The starting design was a nanobody (VHH) seated against a mostly helical surface of its target, a LAGLIDADG homing endonuclease domain-containing protein from Methanopyrus kandleri.

Target sequence: MVSLDYIAGFFDGEGSVVVRFVRDGRYRAGYRVSTKVVFVQKERDVLEEIHETLGMGHLYRRGSDGVWYLEIYRREDLREFVELIGNRTMVKRDALERLATVLELLEGGVHGSRDGLERIREVWEG

Starting nanobody: QVQLQESGGGLVQAGGSLRLSCAASGSIFSIHFMGWYRQAPGKQRELVAHSLRSGITRYADSVKGRFTISRDNAKNTVYLQMNSLKPEDTAVYYCNALITDLGGEVENYWGQGTQVTVSS

The two are predicted to dock like this:
């Protein structure tokens, strides 16, 4: 088990917030919005401790580079992650704040419209 | 179907304060986003501040600590309290909202704008 302050510091150095607009004809606006938080590390043990502490995400080793990944992608988990970690970060604080805004807009279901999708893109990309 | 009405602009000396208001009316089911943009002559429109339904707010770096956005959900109204105004804050300020109307359509709405002029 590791502290939330440790996880936030680790995320500032080794973490990423990923928001992608993926073409998908099933959606009326032509895109779906993919959101995730990623921790990357050569060593498994620290990511395993973070994973056990948070109780969220998928821990795996990528075959192409042999590097370990902890990916958090469920929207409920992402909202909790931002609540737990967001105020404890410094480097990634702005990205986590933008993620929180994206997540709320997605919760409102606005991404099924062109104007809603445009708003999400603007909030994420600036 | 939905209208945004801004008010509160005007002429003020540097260091002064103004409070902008924007009321949304019409066939509104839900307001997801309300915010303020500004555009000075010859410049691109820029975000000043926004507020989500939950109360999440964000500010442009140029206005942090000086401007405060607030929202009265019962009145479908957003406010921008602008303190310590500088000549570079001079612009037309536009209210913007992302709204689901009663027909279920999600669209952006814009006000006509209100002029803010800060004299040195």
């Amino acid at each position: 088990m590791v502290s939330l302050d440790y996880i936030a510091g680790f995320f500032d150095g080794e973490g990423s917030v990923v928001v992608r607009f993926v073409r998908d004809g099933r959606y009326r606006a032509g895109y779906r919005v993919s959101t995730k938080v990623v921790f990357v590390q050569k060593e498994r043990d620290v990511l395993e401790e973070i994973h056990e502490t948070l109780g969220m995400g998928h821990l795996y080793r990528r075959g192409s580079d042999g590097v370990w990944y902890l990916e958090i992608y469920r929207r409920e988990d992402l909202r909790e992650f931002v609540e737990l970690i967001g105020n404890r970060t410094m480097v990634k604080r702005d990205a986590l704040e933008r993620l929180a805004t994206v997540l709320e807009l997605l919760e409102g279901g606005v991404h099924g419209s062109r104007d809603g999708l445009e708003r999400i893109r603007e909030v994420w990309e600036g | 179907q939905v209208q945004l009405q801004e008010s509160g602009g005007g002429l003020v000396q540097a260091g002064g304060s103004l409070r902008l208001s924007c009321a949304a009316s019409g066939s509104i089911f839900s307001i997801h986003f309300m915010g303020w943009y500004r555009q000075a002559p010859g410049k691109q429109r820029e975000l000043v501040a926004h507020s989500l339904r939950s109360g999440i707010t964000r500010y442009a770096d140029s206005v942090k600590g000086r401007f405060t956005i607030s929202r009265d959900n019962a009145k479908n109204t957003v406010y921008l309290q602008m303190n310590s105004l500088k000549p570079e804050d001079t612009a037309v300020y536009y209210c913007n909202a992302l709204i689901t109307d009663l027909g279920g359509e999600v669209e952006n709405y814009w006000g006509q704008g209100t002029q803010v002029t800060v004299s040195s």

All structures and outcomes here came from a structural model and remain plausible but untested predictions. Residues are numbered sequentially along each chain, not by an antibody scheme, and every mutation was in the nanobody.

Much of the interface gathered around target Arg119. Nanobody Phe33 and Leu98 lay against it, while Tyr37, Asn96 and Asn108 hydrogen-bonded to it. In CDR2, Leu52 and Ile56 rested on the target helix bearing Ala100, Thr101 and Glu104, and Arg53 and Ser54 hydrogen-bonded to that glutamate. Nanobody Arg58 formed salt bridges with target Asp94 and Glu97, and nanobody His32 and Val106 leaned on target Val110.

The first variant carried Phe33Gln, replacing the CDR1 ring that lay against target Arg119. Computed binding went down sharply, and the model could no longer place the nanobody reliably. The position probably needed a nonpolar surface against the arginine, which a flexible amide would supply poorly.

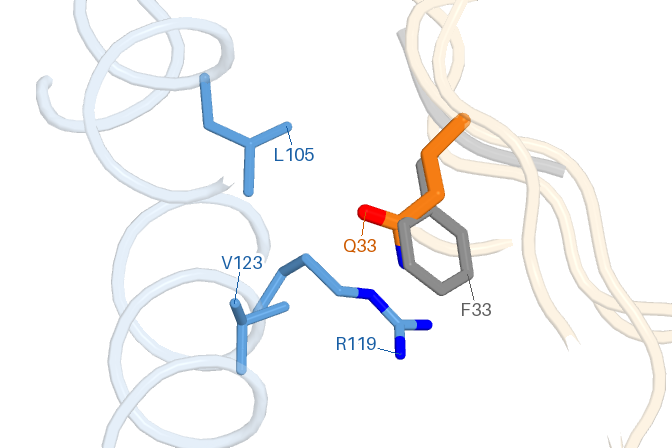
Phe33Gln laid onto the earlier pose, with the old side chain in gray, the new one in orange, and target Leu105, Arg119 and Val123 in blue. Throughout, dashed lines are the polar contacts of just the one model drawn; the description keeps to bonds found in a majority of the models.

Glu107Tyr changed a CDR3 residue that only grazed target Asp115. The variant ranked about level with the starting design and was not kept. Tyrosine stayed just as peripheral, so its ring apparently found nothing useful to cover.

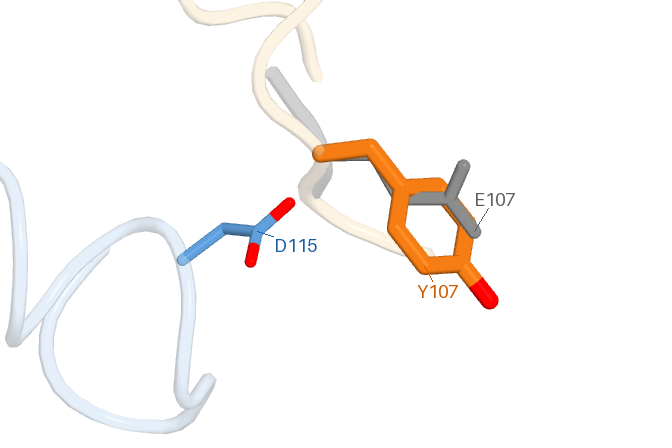
Glu107Tyr beside target Asp115.

Phe33Glu put an acid in place of the CDR1 ring next to target Arg119. Predicted affinity was far lower, and no dependable pose emerged. Although glutamate can pair with arginine, the result suggested that an opposite charge was no substitute for nonpolar packing here.

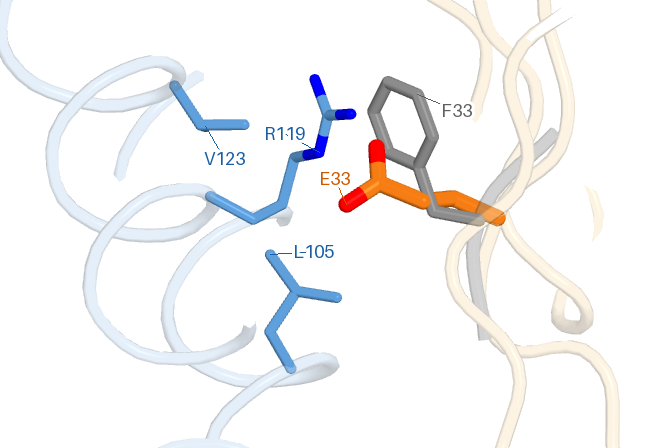
Phe33Glu superimposed on the earlier pose, with target Leu105, Arg119 and Val123.

Leu98Arg altered the CDR3 leucine nestled among target Val110, Asp115, Gly116 and Arg119. It came out far behind the starting design in the prediction. Its placement was uncertain, but a long, positive side chain would plausibly crowd this site and repel target Arg119, whatever it might gain from Asp115.

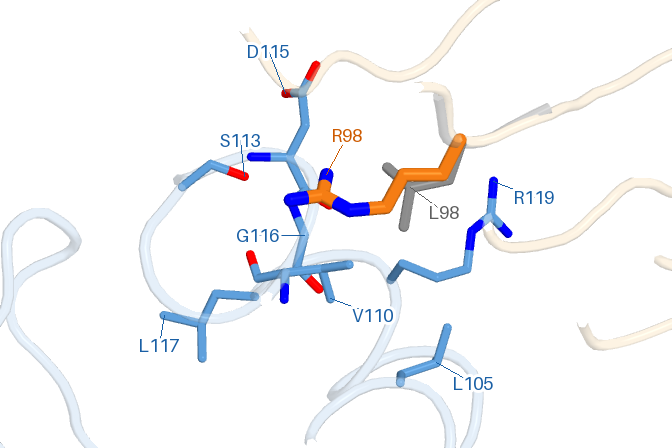
Leu98Arg laid onto the earlier pose, among target residues including Val110, Asp115, Gly116 and Arg119.

Phe33Glu + Val106His + Asn108His changed CDR1 and CDR3 together. Phe33 had touched target Arg119, Val106 had met target Val110 and Ser113, and Asn108 had hydrogen-bonded to target Asp115 and Arg119. The combination ranked far lower, without a trustworthy pose. Phe33Glu had been very damaging alone, so little could be concluded about the histidines.

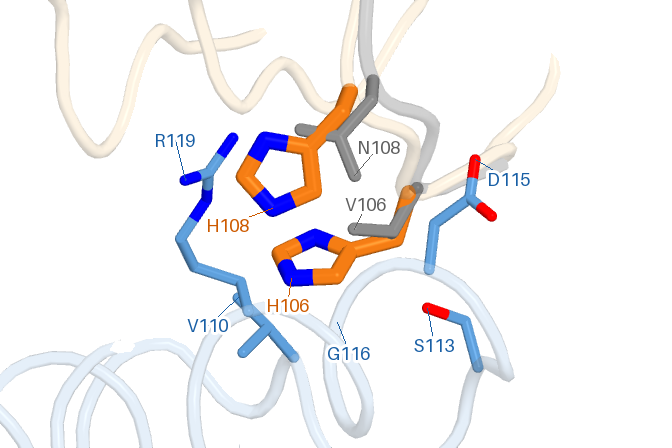
Val106His and Asn108His overlaid on the earlier pose, with target Val110, Ser113, Asp115, Gly116 and Arg119.

In CDR2, Leu52Tyr replaced a leucine resting on target Thr101 and Glu104. This variant was far inferior by the score. The tyrosine still touched target Thr101 and reached Leu105 and Val123, but it left Glu104. The larger ring may have fitted poorly where leucine lay along the helix, and its new contacts evidently did not compensate.

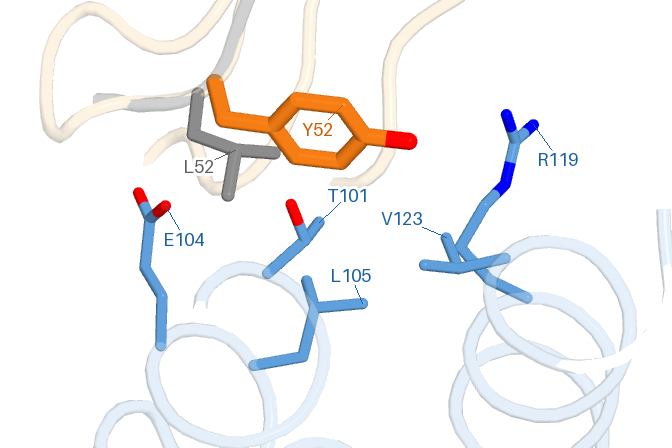
Leu52Tyr with target Thr101, Glu104, Leu105, Arg119 and Val123.

Asn96Trp exchanged a small CDR3 residue, hydrogen-bonded to target Arg119, for the largest side chain. Computed binding fell steeply, and the model settled on no clear arrangement. Loss of the hydrogen bond and crowding around the arginine were both likely causes.

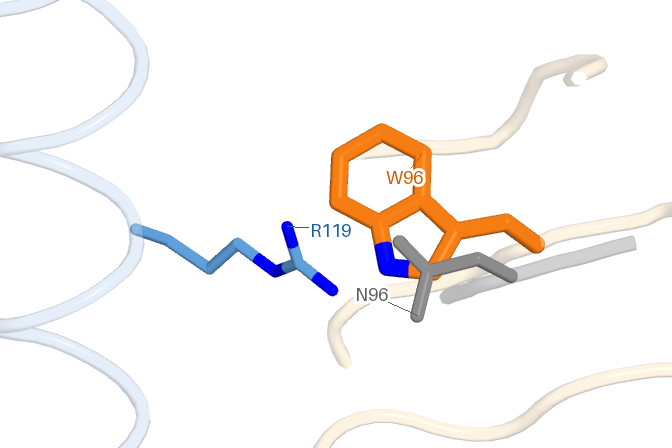
Asn96Trp near target Arg119.

Val106Ile lengthened a CDR3 side chain that lay on target Val110 while its backbone hydrogen-bonded to target Ser113. Predicted affinity hardly moved, and the starting design remained the best so far. Isoleucine kept both interactions and added packing against target Ser113, which suggested room for an extra carbon but little reward for it.

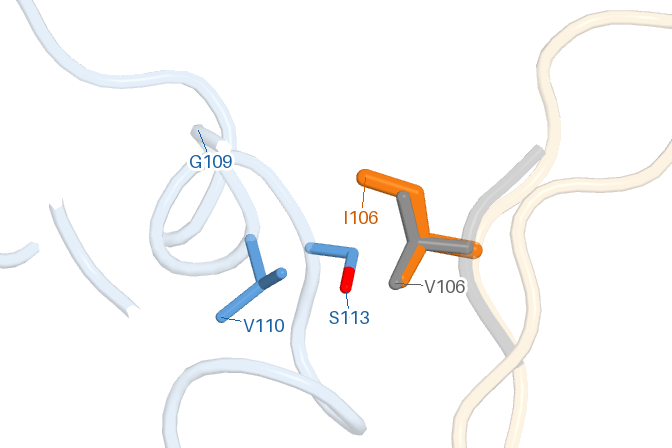
Val106Ile with target Gly109, Val110 and Ser113.

Leu98Tyr placed an aromatic ring where the CDR3 leucine met target Val110, Asp115, Gly116 and Arg119. The variant ranked far lower and could not be positioned with confidence. Together with Leu98Arg, this pointed to a snug site that did not accept larger, more polar side chains.

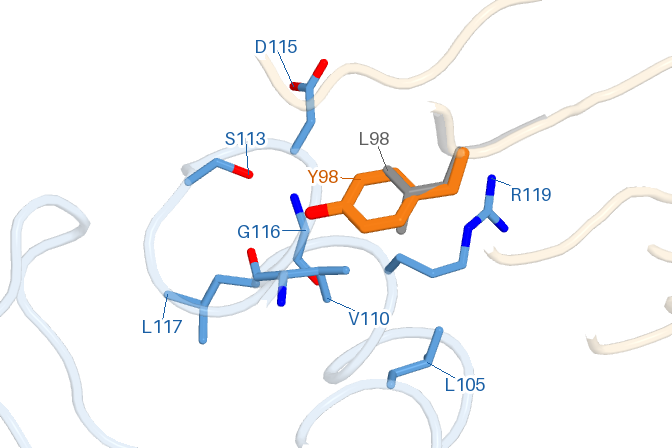
Leu98Tyr superimposed on the earlier pose, among target residues including Val110, Asp115, Gly116 and Arg119.

Glu107Lys reversed the charge of the CDR3 residue on the fringe of target Asp115. Computed binding went up, and this became the best design so far. Lysine made only glancing contact too, so direct contacts did not explain the gain. Longer-range attraction to the aspartate was possible, given that merely removing the negative charge with tyrosine had made no clear difference.

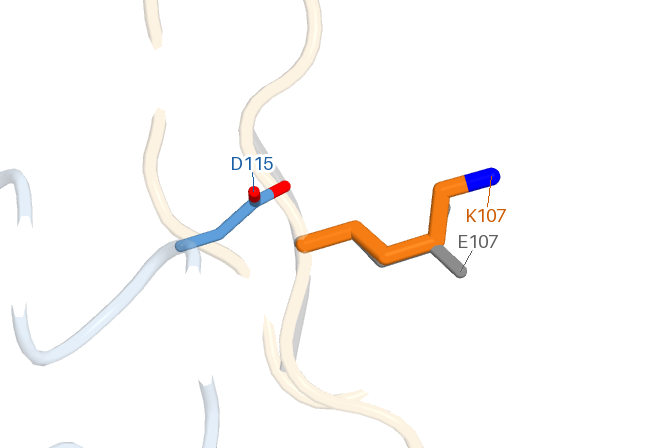
Glu107Lys beside target Asp115.

On that background, Arg53Pro changed a CDR2 residue whose backbone hydrogen-bonded to target Glu104. It came out ahead in the prediction and was carried forward with Lys107. Proline, which has no backbone NH, lost that bond and only brushed the glutamate, while nanobody Leu52 gained contact with target Leu105. The rigid ring may have held the loop in a shape favorable enough to outweigh the lost bond.

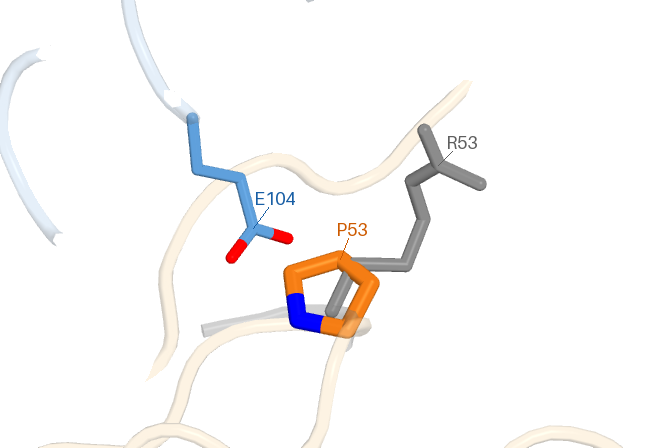
Arg53Pro next to target Glu104.

Leu102Glu introduced a charge at a CDR3 position that had no lasting contact with the target. The score was about the same as for the best design so far, and leucine stayed. Glutamate found no steady partner either, consistent with a position facing solvent.

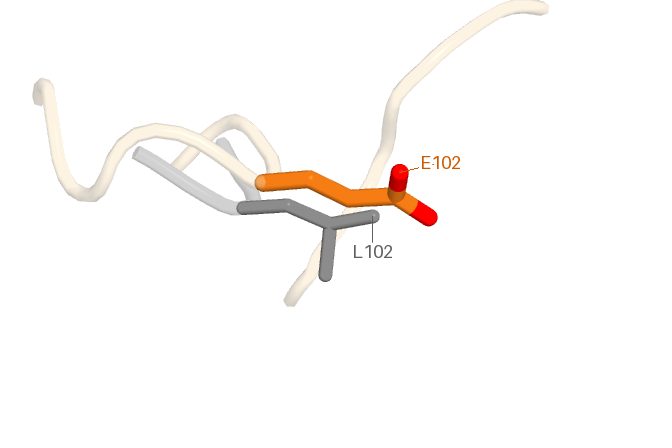
Leu102Glu, with no target residue near enough to be drawn.

Ser30Ala + Phe33Val + Ile56Leu came next. In CDR1, Ser30 had no regular target contact and Phe33 lay against target Arg119, while Ile56 in CDR2 covered target Ala100. Predicted affinity was higher, and all three mutations joined the best design so far. Ala30 stayed clear of the target, and Val33 and Leu56 kept their predecessors' partners. Elsewhere, nanobody Tyr37 lost its hydrogen bond to target Arg119, and nanobody Arg58 its salt bridge to target Glu97. The contacts did not explain the gain, and no single mutation could be credited. Still, valine's acceptance implied that position 33 needed nonpolar character more than an aromatic ring.

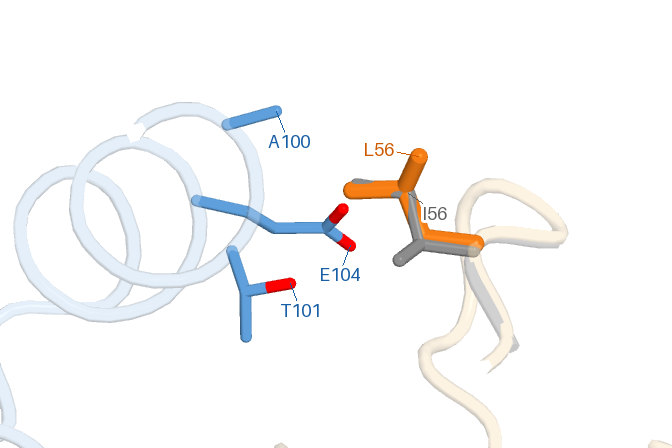
Ile56Leu with target Ala100, Thr101 and Glu104.

Ser54Asp replaced the CDR2 serine that hydrogen-bonded to target Glu104 through both backbone and side chain. The variant ranked lower than the best design so far. Aspartate still touched the glutamate, but the hydrogen bonds were gone and two negative charges now sat close together, which probably accounted for the decline.

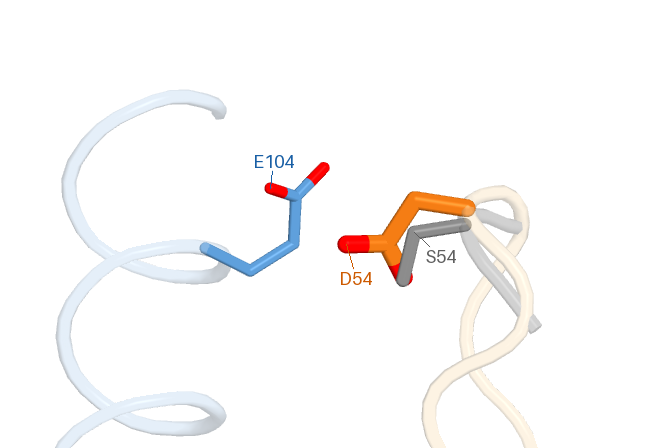
Ser54Asp next to target Glu104.

Leu52Phe + Pro53Arg + Leu98Ile spanned CDR2 and CDR3. Leu52 had rested on target Thr101 and Glu104, Pro53 had skimmed that glutamate, and Leu98 had sat among target Val110, Asp115, Gly116 and Arg119. Computed binding dropped a long way, and the pose shifted. Phe52 met target Thr101, Leu105 and Val123, Arg53 lay against target Glu104, and Ile98 retained only target Val110 and Arg119. Nanobody Ser54, Leu56 and Arg58 lost, respectively, a hydrogen bond to target Glu104, packing on Ala100 and the salt bridge to Asp94. Phenylalanine's contacts echoed those of Leu52Tyr, hinting again at a poorly fitting ring, though the mutations' effects could not be separated.

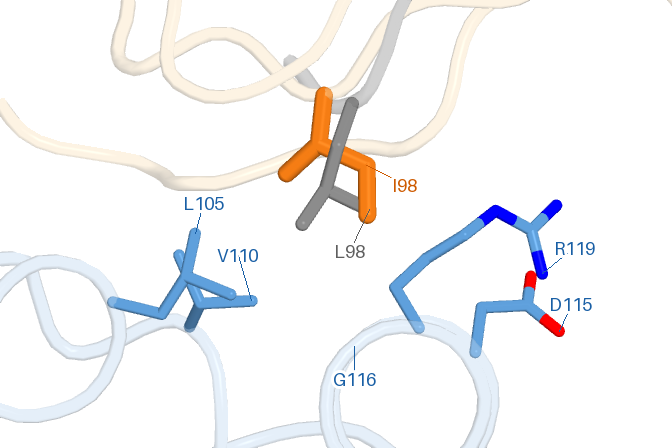
Leu98Ile with target Leu105, Val110, Asp115, Gly116 and Arg119.

Val106Ile was tried again, now in a design where the valine lay against target Val110 and Ser113. It finished roughly even in the prediction and was not adopted. Isoleucine touched the same residues, so the two branched side chains seemed interchangeable here.

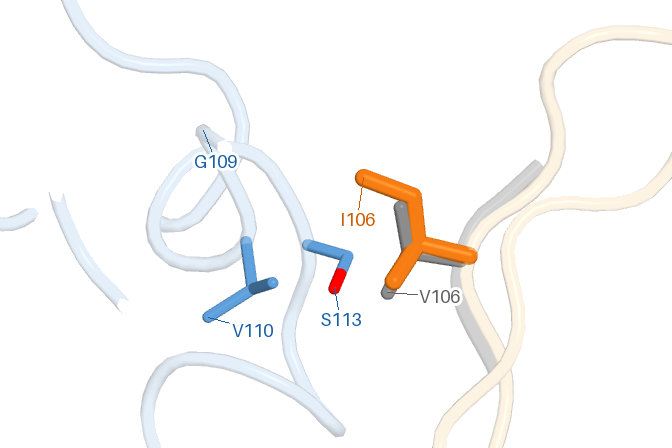
Val106Ile alongside target Gly109, Val110 and Ser113.

Lys107Tyr removed the positive charge from the CDR3 position grazing target Asp115. Predicted affinity was essentially unchanged, and lysine was retained. Tyrosine's contact was equally faint. It had now tied with both glutamate and lysine, in different backgrounds, which weakened any simple charge explanation for the earlier gain.

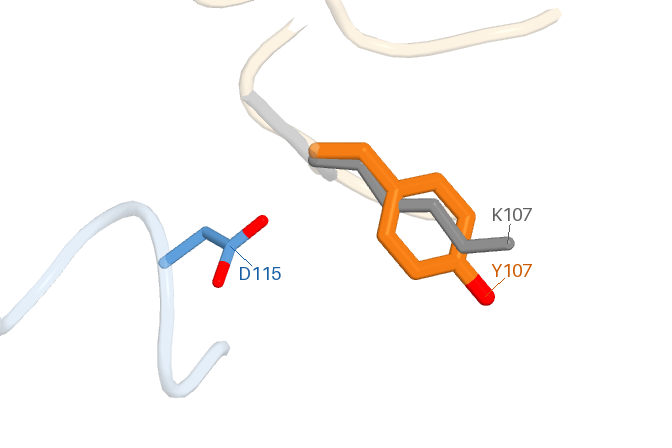
Lys107Tyr beside target Asp115.

Val33Phe + Val106Ala + Asn108Asp restored the CDR1 ring and altered two CDR3 residues. Val33 had touched target Arg119, Val106 had lain on target Val110 and Ser113, and Asn108 had hydrogen-bonded to target Asp115 and Arg119. The variant was inferior by the score and was dropped. Phe33 met the same arginine, while Ala106 touched target Val110 and made a backbone hydrogen bond to Ser113. Asp108 formed a salt bridge with target Arg119 and kept its backbone bond to Asp115, but brought a like charge close to that aspartate. Nanobody Tyr37 and Arg58 regained their links to target Arg119 and Glu97, and nanobody Glu105 reached target Ser113. Repulsion at position 108 or thinner packing at 106 may have outweighed these additions, but neither was tested alone.

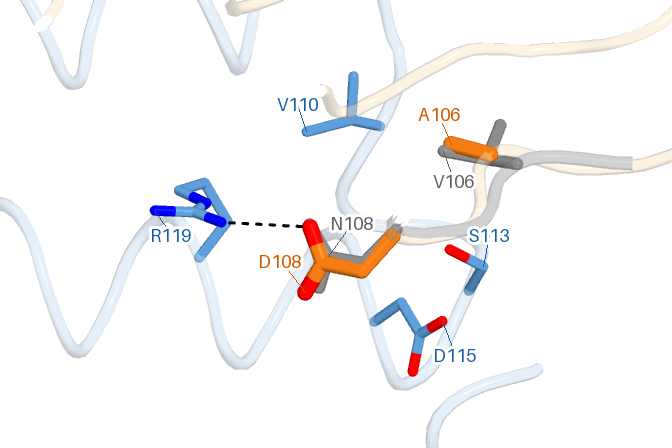
Val106Ala and Asn108Asp with target Val110, Ser113, Asp115 and Arg119.

The best design overall carried Ser30Ala + Phe33Val + Arg53Pro + Ile56Leu + Glu107Lys. It ranked far higher than the starting design, and its interface was predicted with confidence.

Final nanobody: QVQLQESGGGLVQAGGSLRLSCAASGSIFAIHVMGWYRQAPGKQRELVAHSLPSGLTRYADSVKGRFTISRDNAKNTVYLQMNSLKPEDTAVYYCNALITDLGGEVKNYWGQGTQVTVSS

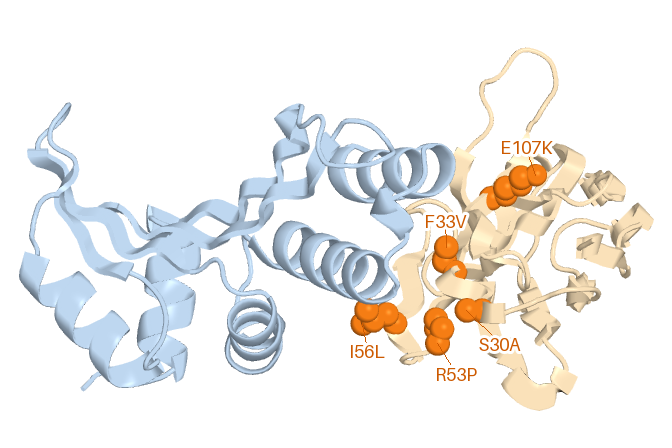
The whole final complex, with the target in pale blue, the nanobody in pale orange and the side chains that differ from the start as orange spheres.

The predictions favored a binder that surrounded target Arg119 with close-fitting, uncharged side chains: valine or phenylalanine at 33, leucine at 98, and hydrogen-bonding asparagines at 96 and 108. Valine or isoleucine at 106 suited target Val110 and Ser113. Along the target helix from Ala100 to Glu104, the preferred CDR2 had leucine at 52, proline at 53, a hydrogen-bonding serine at 54 and an aliphatic residue at 56. Nanobody His32, Tyr37 and Arg58 kept contacts with target Val110, Glu122 and Asp94, respectively, but were never varied. Peripheral positions 102 and 107 were more forgiving, with lysine preferred to glutamate at 107.

The changes to avoid, by the same predictions, were glutamine or glutamate at 33, an aromatic ring at 52, tryptophan at 96, and arginine or tyrosine at 98. An acid facing a target acid was also disfavored at 54, and possibly at 108. On this surface, a side chain's fit and polarity appeared to matter more to computed binding than added bulk or extra contacts.